# Side-chain replacements in a minibinder against a Verrucomicrobiota cupin

The target was a cupin domain-containing protein from a Verrucomicrobiota bacterium.

Target sequence: MPDITIKNLDEMERYAGSFQHGQQFFFAGKSLGLCTLGMNAIRMPPHWDHYPEHDHAADNEEELYIPLEGSGTLHAEGHTYPMQRGFLIRVGAATKRKIVPGPEGMTLLVLSNRPDSG

Starting binder: GKHKSKAEQIYEEIEKLFDKYGVDISEVEEELEEFLESYAKRKKDADALQKLMKKIKKVGKDASDDFFEKVFEILLSFLF

Co-folded model of the target and the binder:
């Protein structure tokens, strides 16, 4: 059998807990058996503002955000950027960011890795 | 200091939250350390997360539902 794993997002393992606003967290990388990078997904309800403002300066982790459904905004260092299907959004490790889904919510794929210096 | 690791930052946030809600963090220390170690090795281990959250629910069974959601929100910046 070829070494291929194919899963729809709703077939991914999810965090088993229930949340007040119905947000869902998918362990996409684990579900696919990824070995070389991190990948997870979040389905966020409309205007859910509990995704914390954060950075990765301490662990030097670069993140790539890929909206799959819906839309939202990325707030960073006093600037605001649209997030919508078709956008590929890289955020460097030191950049403090806050992501807020819009009126239809947003399903967001997040990839991560640490750049090697050598 | 300038060199507080992400794991140390998360531990401190979790500790403050446990103190606020009157939950004894010492009862989940092993599970929390195991989870944070798995992330430091870039495993992003869902099994360690589920084990940790199950233990927190057991230890903090009398805390409000708000407590458990806030614990997970702190971990979001670590996981996602």
């Amino acid at each position: 059998m070829p070494d291929i794993t194919i899963k729809n997002l709703d077939e991914m393992e999810r965090y088993a807990g229930s949340f007040q606003h119905g947000q869902q967290f998918f362990f996409a990388g684990k579900s696919l058996g990824l070995c070389t990078l991190g990948m997870n997904a979040i389905r966020m309800p409309p205007h859910w503002d509990h995704y914390p403002e954060h950075d990765h300066a301490a662990d030097n982790e670069e993140e790539l955000y890929i909206p799959l459904e819906g839309s939202g905004t990325l707030h960073a260092e006093g600037h605001t950027y649209p997030m919508q299907r078709g956008f590929l959004i890289r955020v460097g490790a030191a950049t403090k960011r806050k992501i807020v889904p819009g009126p239809e919510g947003m399903t967001l794929l997040v990839l991560s890795n640490r750049p090697d210096s050598g | 200091g300038k060199h507080k690791s992400k794991a140390e930052q998360i531990y401190e946030e979790i500790e403050k939250l446990f103190d606020k809600y009157g939950v004894d963090i010492s009862e989940v220390e092993e599970e929390l350390e195991e989870f944070l170690e798995s992330y430091a090795k870039r495993k992003k281990d869902a099994d360690a997360l589920q084990k940790l959250m199950k233990k927190i629910k057991k230890v903090g069974k009398d805390a409000s539902d708000d407590f458990f959601e806030k614990v997970f929100e702190i971990l979001l910046s670590f996981l996602f």

All structures and binding effects here came from computer prediction, not laboratory measurement.

## Q9R and A46F

The binder's Gln9 grazed target Ala58, while Ala46 sat against target Phe27 and Lys30. Introducing Q9R and A46F gave a predicted decline in binding, so the starting design remained the parent. The mutant could not be placed reliably on the target. Phenylalanine may have been too bulky for alanine's spot, though the replacements were not tested separately.

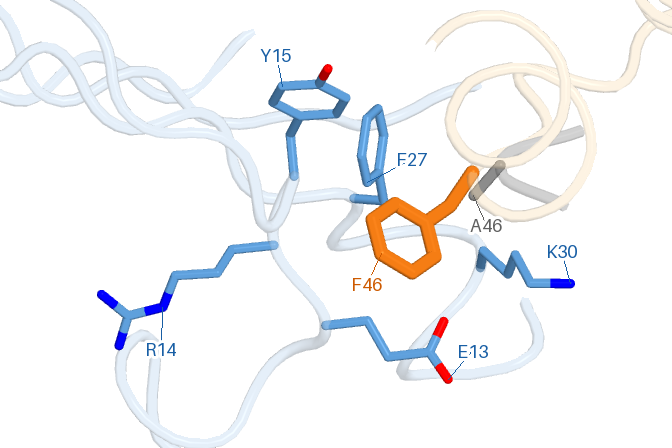
A46F near target Phe27 and Lys30, with the old side chain gray, the new one orange and target residues blue. Throughout, dashed lines are the polar contacts of just the one model drawn; the description keeps to bonds found in a majority of the models.

## K6R and M53W

The binder's Lys6 hydrogen-bonded to the backbone of target Asp55 and touched Asp59; Met53 leaned on target Tyr15. The K6R/M53W mutant showed sharply reduced predicted binding and was discarded. No trustworthy complex emerged. Since arginine preserved the charge, the rigid tryptophan was one plausible culprit.

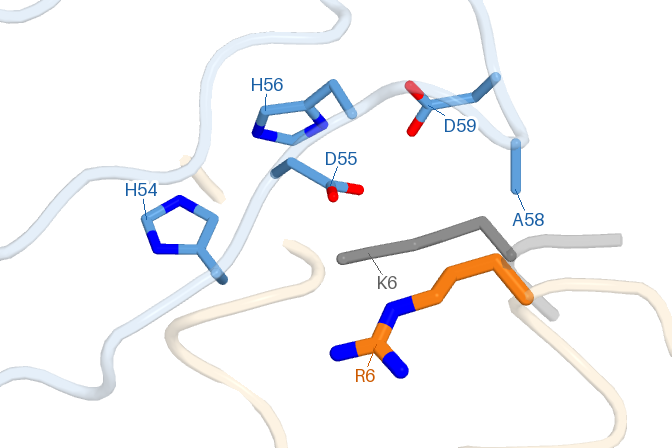
K6R near target Asp55 and Asp59.

## Q9R and E69Q

Here the replacement at Gln9, beside target Ala58, came with one at Glu69, which touched target Phe19 and Gln20 and hydrogen-bonded to the latter's backbone. This mutant was a drop, predicted to bind worse. Its position on the target was uncertain, and because Q9R had appeared in another weaker mutant, losing the acid could not be blamed alone.

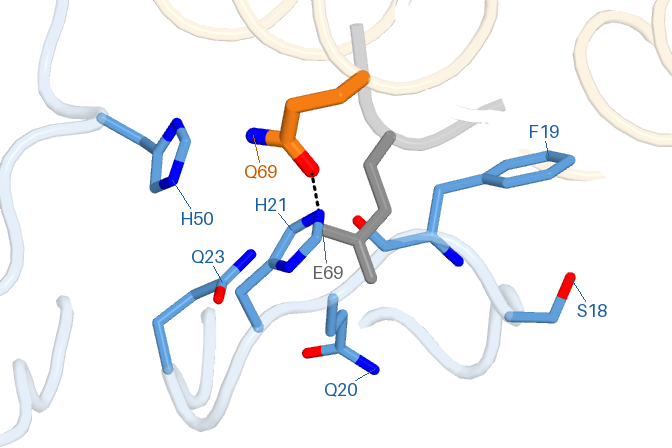
E69Q near target Phe19 and Gln20.

## F72L and F80N

Binder Phe72 nestled among target Tyr15, Phe19 and Phe25. The terminal Phe80 contacted target Phe25, Asn40, Ile42 and Tyr51. With F72L and F80N, predicted binding declined and the parent stayed. Leu72 no longer reached target Phe25, while Asn80 touched Val110 and hydrogen-bonded to Tyr51 and, through backbone, His56. Those polar contacts probably failed to repay the lost hydrophobic burial.

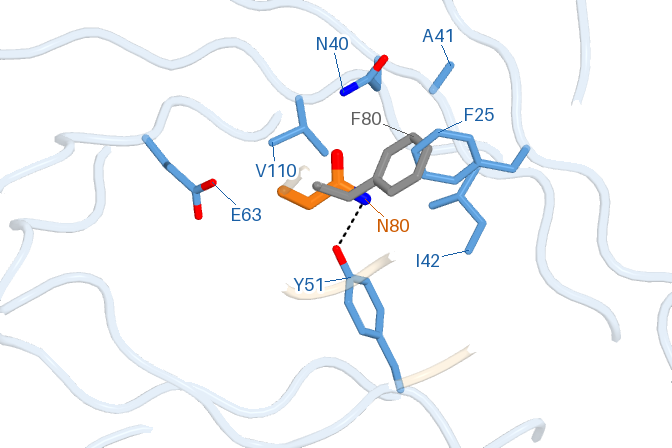
F80N near target Phe25, Ile42, Tyr51 and Val110.

## E73R and L79F

The binder's Glu73 hydrogen-bonded to target His50, and Leu79 made a backbone hydrogen bond to target Asn40. The E73R/L79F mutant showed reduced predicted binding and was set aside. Phe79 kept its bond and added packing against target Phe27 and Asn40. Arg73 still touched target His50 but lost the hydrogen bond, suggesting that the histidine preferred an acceptor such as carboxylate.

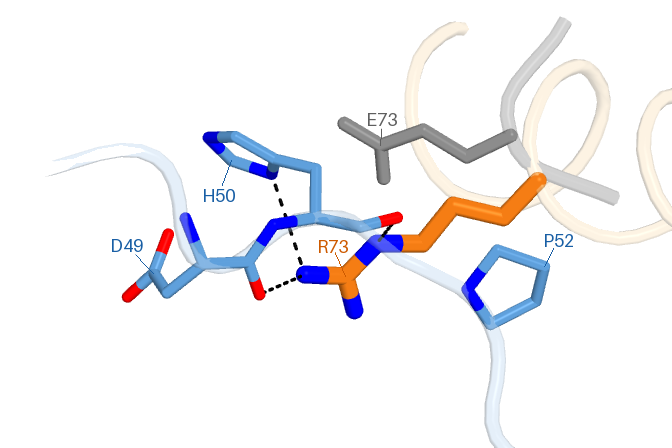
E73R near target His50 and Pro52.

## K6E and E69N

These replacements altered binder Lys6, next to target Asp55 and Asp59, and Glu69, next to target Phe19 and Gln20. The mutant was another drop, with weaker computed binding. There was no dependable structure to inspect, but an acid facing the target's aspartates could have been repelled, and position 69 had again lost its charge.

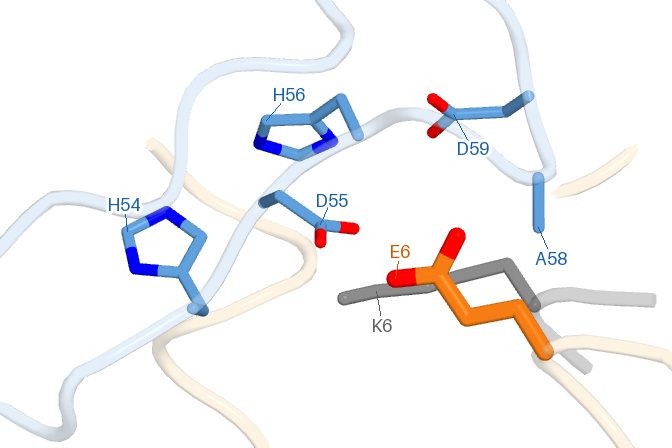
K6E near target Asp55 and Asp59.

## Q50L and S77N

Binder Gln50 rested on target Tyr15, and Ser77 on target His54. Introducing Q50L and S77N lowered predicted binding, leaving the parent unchanged. Leucine removed a polar amide and asparagine added bulk, but without a settled binding mode, the cause stayed unclear.

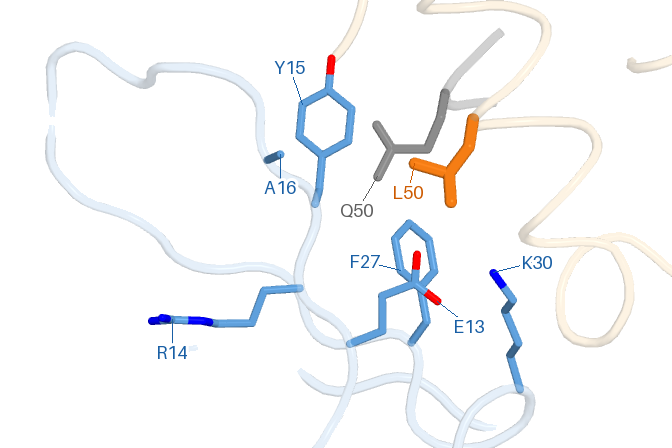
Q50L near target Glu13 and Tyr15.

## R42G and S77T

Arg42, in a binder loop, hydrogen-bonded to target Asn113 but pressed against the similarly charged Arg114. Ser77 touched target His54. The R42G/S77T mutant showed greatly improved predicted binding and became the parent.

Gly42 only brushed target Arg114, and binder Tyr39 now packed against that arginine and made a backbone hydrogen bond with it. Thr77 contacted target Pro52 as well as His54. Relief of charge repulsion and threonine's extra methyl group could both have helped.

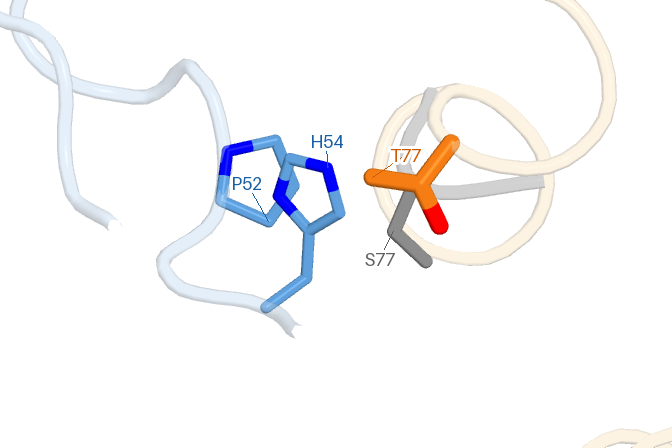
S77T near target Pro52 and His54.

## A40E and F78L

The binder's Ala40 had only marginal contact with target Arg114, and Phe78 had no consistent target partner. The A40E/F78L mutant was a keeper: predicted to bind better, it became the parent. Neither new residue engaged the target any further, so direct contacts did not explain the gain. Longer-range attraction between Glu40 and target Arg114 was one possibility.

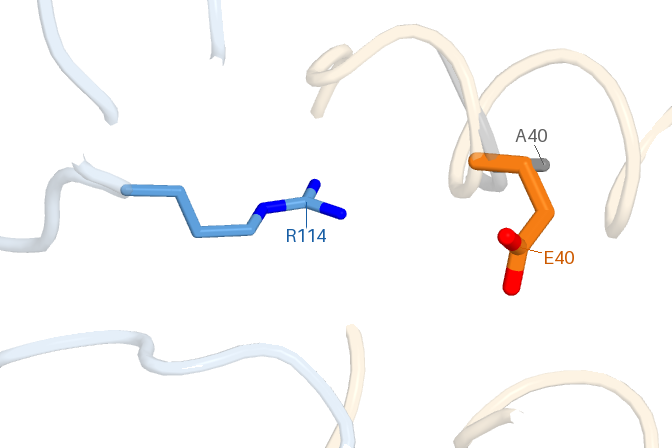
A40E near target Arg114.

## Y39D and M53F

Binder Tyr39 hydrogen-bonded to target Asp59 and packed against both Asp59 and Arg114; Met53 lay on target Tyr15. Introducing Y39D and M53F caused a steep decline in predicted binding, and both were rejected. Asp39 retained only the backbone bond to target Arg114, while Phe53 still touched Tyr15. Exchanging a hydrogen-bonding ring for an acid near target Asp59 was probably costly, although both mutants with an aromatic at 53 had fared badly.

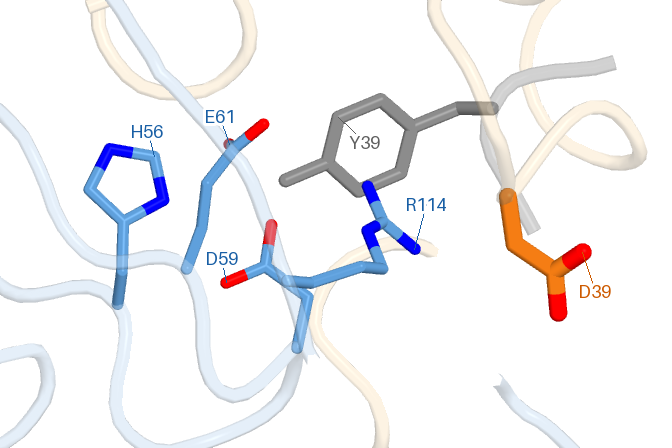
Y39D near target Asp59 and Arg114.

## Q50N and E69L

In this parent, Gln50 hydrogen-bonded to target Glu13 and packed on Tyr15 and Phe27, while Glu69 held its place at target Phe19 and Gln20. The Q50N/E69L mutant showed much weaker predicted binding and was not kept. The shorter Asn50 preserved the hydrogen bond but lost the ring contacts. Leu69, whose side chain cannot hydrogen-bond, shifted to target His21 and His50. Either loss could have mattered.

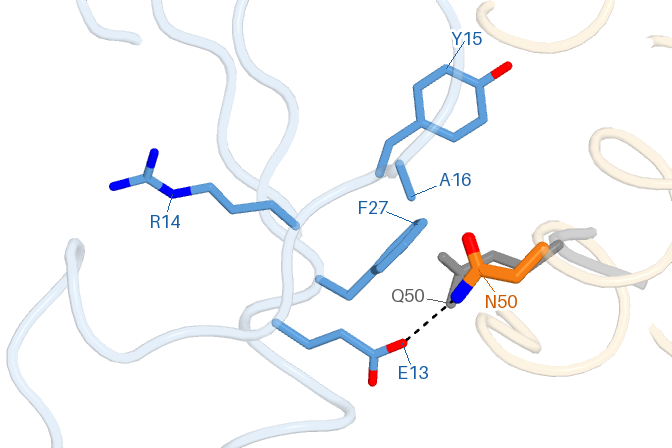
Q50N near target Glu13, Tyr15 and Phe27.

## G42N and F72W

Binder Gly42 skimmed target Arg114, and Phe72 sat among target Tyr15, Phe19 and Phe25. This mutant was a drop, expected to bind worse. Asn42 restored the hydrogen bond to target Asn113, but Trp72 lost Tyr15, and the binder's Leu76 and Leu79 also lost contacts. Both a smaller and a larger residue at 72 had now missed part of the aromatic cluster, suggesting that phenylalanine fitted it best.

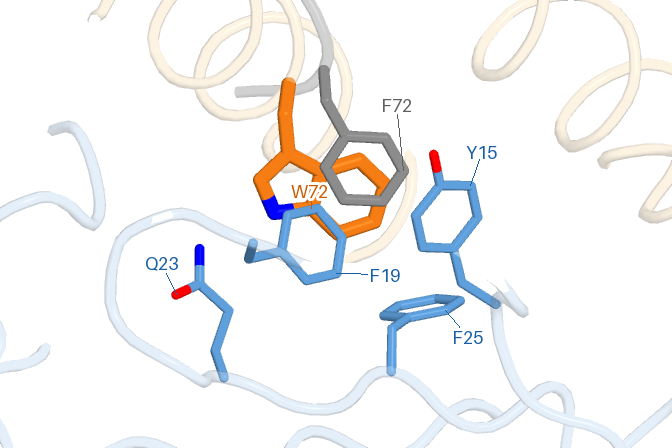
F72W near target Tyr15, Phe19 and Phe25.

## E69D and F80I

Binder Glu69 contacted target Phe19 and Gln20. Phe80 now spread across target Phe25, Phe26, Phe27, Asn40, Ala41 and Ile42, with a backbone hydrogen bond to Tyr51. Introducing E69D and F80I improved predicted binding, making this the next parent.

Asp69 kept the charge and the contacts of glutamate. Ile80 packed against target Ile42, Tyr51 and Val110 and added a backbone hydrogen bond to Tyr65. A compact hydrophobic side chain may have seated the terminus better, though the shorter acid could also have contributed.

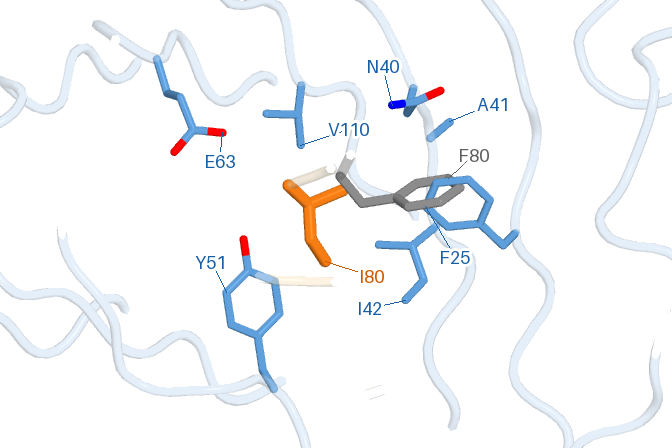
F80I near target Ile42, Tyr51 and Val110.

## K57R and V71T

The binder's Lys57 lay just within reach of target Gly17 and Ser18; Val71 made no lasting target contact. The K57R/V71T mutant showed essentially unchanged predicted binding, so the parent stood. Arg57 gained a hydrogen bond to the backbone of target Ser18, and Thr71 stayed off the interface. A peripheral bond competing with water probably offered little.

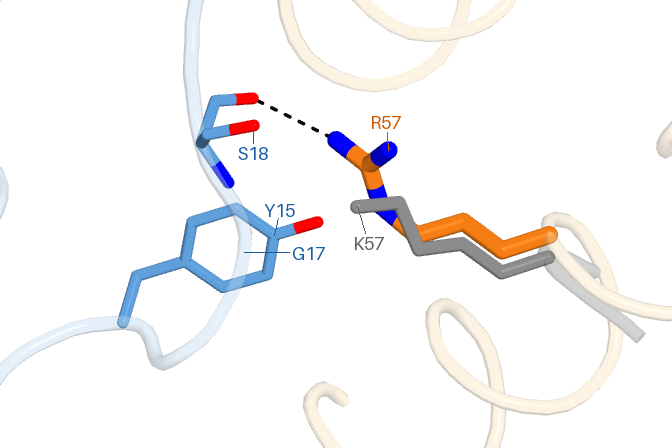
K57R near target Gly17 and Ser18.

## K43M and D69R

Binder Lys43 scarcely reached target Arg114, while Asp69 touched target Phe19 and Gln20 and bonded to the latter's backbone. The mutant was a clear drop, predicted to bind far worse. Met43 had no stable target partner. Arg69 left target Gln20 for His50, and binder Phe72 lost target Phe25. Every mutant lacking an acid at 69 had fared worse, pointing to a preference for carboxylate, although each carried a second replacement.

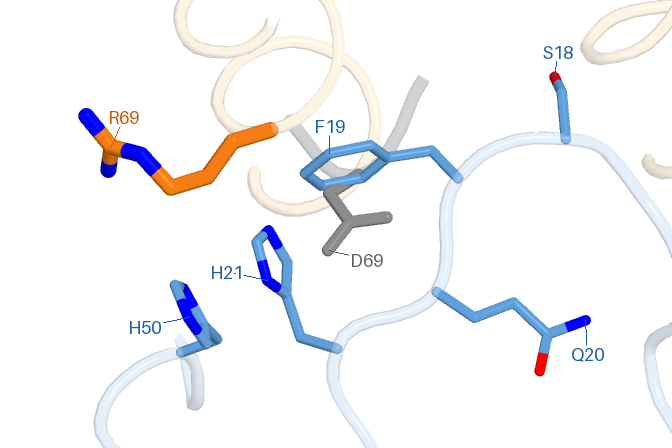
D69R near target Phe19, Gln20 and His50.

## K57G and L76M

Binder Lys57 bordered target Gly17 and Ser18, and Leu76 packed against target Phe25 and Pro52. Introducing K57G and L76M produced no real shift in predicted binding, and neither was adopted. Gly57 lost touch with the target. Met76 kept target Pro52 and traded Phe25 for Ile42 and Trp48, which looked like an even exchange of hydrophobic contacts.

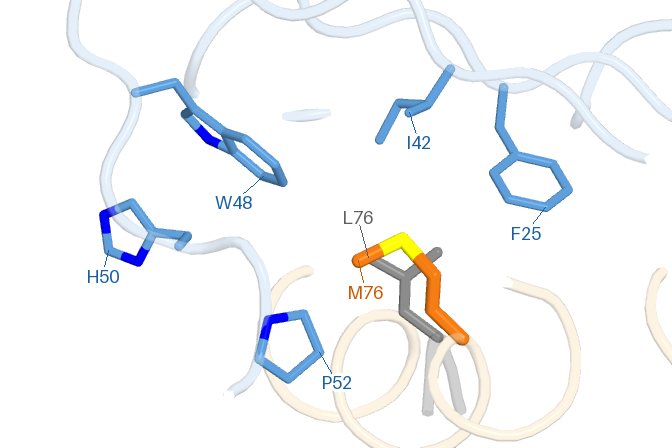
L76M near target Phe25, Ile42, Trp48 and Pro52.

## D65S and E73L

The binder's Asp65 touched target Gln20, and Glu73 hydrogen-bonded to target His50. The D65S/E73L mutant showed greatly reduced predicted binding and was discarded. Ser65 formed a hydrogen bond to target Gln20, but Leu73 left His50 for Trp48, and binder Leu76 and Ile80 lost target Pro52 and Ile42, respectively. Removing Glu73 may have unsettled the helix, although the previous mutant had lost its His50 bond without a net penalty.

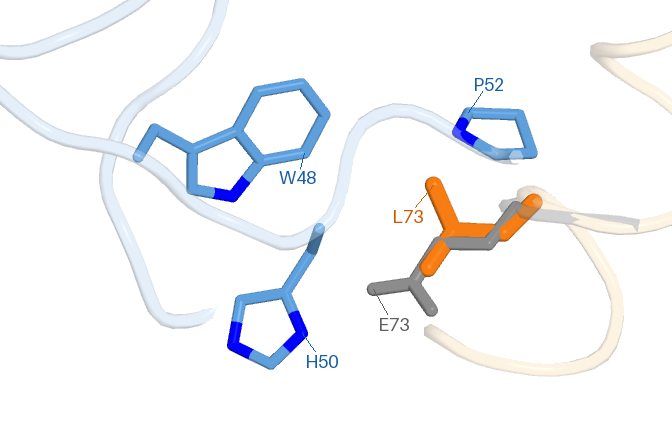
E73L near target Trp48 and His50.

## L49V and D65P

Binder Leu49 rested on target Phe27, and Asp65 on target Gln20. For this mutant, the prediction was no gain and no loss, so the parent remained. Val49 and Pro65 kept the same partners. The acid at 65 thus seemed dispensable, casting more suspicion on E73L in the preceding mutant.

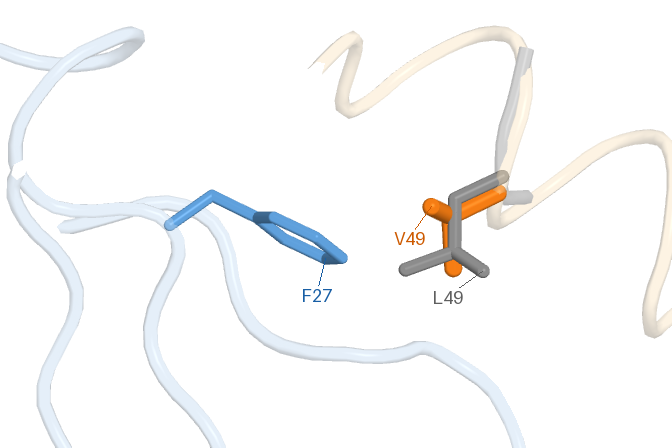
L49V near target Phe27.

## The best design and what the target favored

The best design carried A40E, R42G, E69D, S77T, F78L and F80I. It had a confidently modelled interface and was predicted to bind far better than the start.

Final binder: GKHKSKAEQIYEEIEKLFDKYGVDISEVEEELEEFLESYEKGKKDADALQKLMKKIKKVGKDASDDFFDKVFEILLTLLI

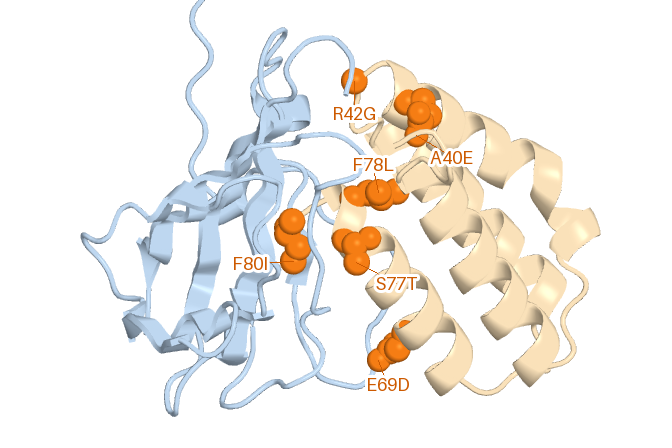
The final complex, with the target pale blue, the binder pale orange and side chains that differ from the start as orange spheres.

Because replacements came in pairs, individual preferences remained inferences. The predictions favored a well-fitted hydrophobic core: binder Phe72 among target Tyr15, Phe19 and Phe25, Met53 on target Tyr15, leucine or methionine at 76, and Ile80 against target Ile42, Tyr51 and Val110. Ala46 and either leucine or valine at 49 suited target Phe27.

Around that core, they favored an acid at binder position 69 beside target Gln20, Glu73 at target His50, and Thr77 against target Pro52 and His54. Gln50 supplied both reach and hydrogen bonding near target Glu13 and Tyr15, while Tyr39 bridged target Asp59 and Arg114, with Gly42 leaving room nearby. Binder Lys6 stayed beside target Asp55 and Asp59, and Lys44 and Asp47, never varied, formed salt bridges with target Glu61 and Lys30.

The predictions argued against aromatics at binder positions 46 and 53, arginine at 42, acids at 6 and 39, asparagine at 80, resizing Phe72, and removing the acids at 69 and 73.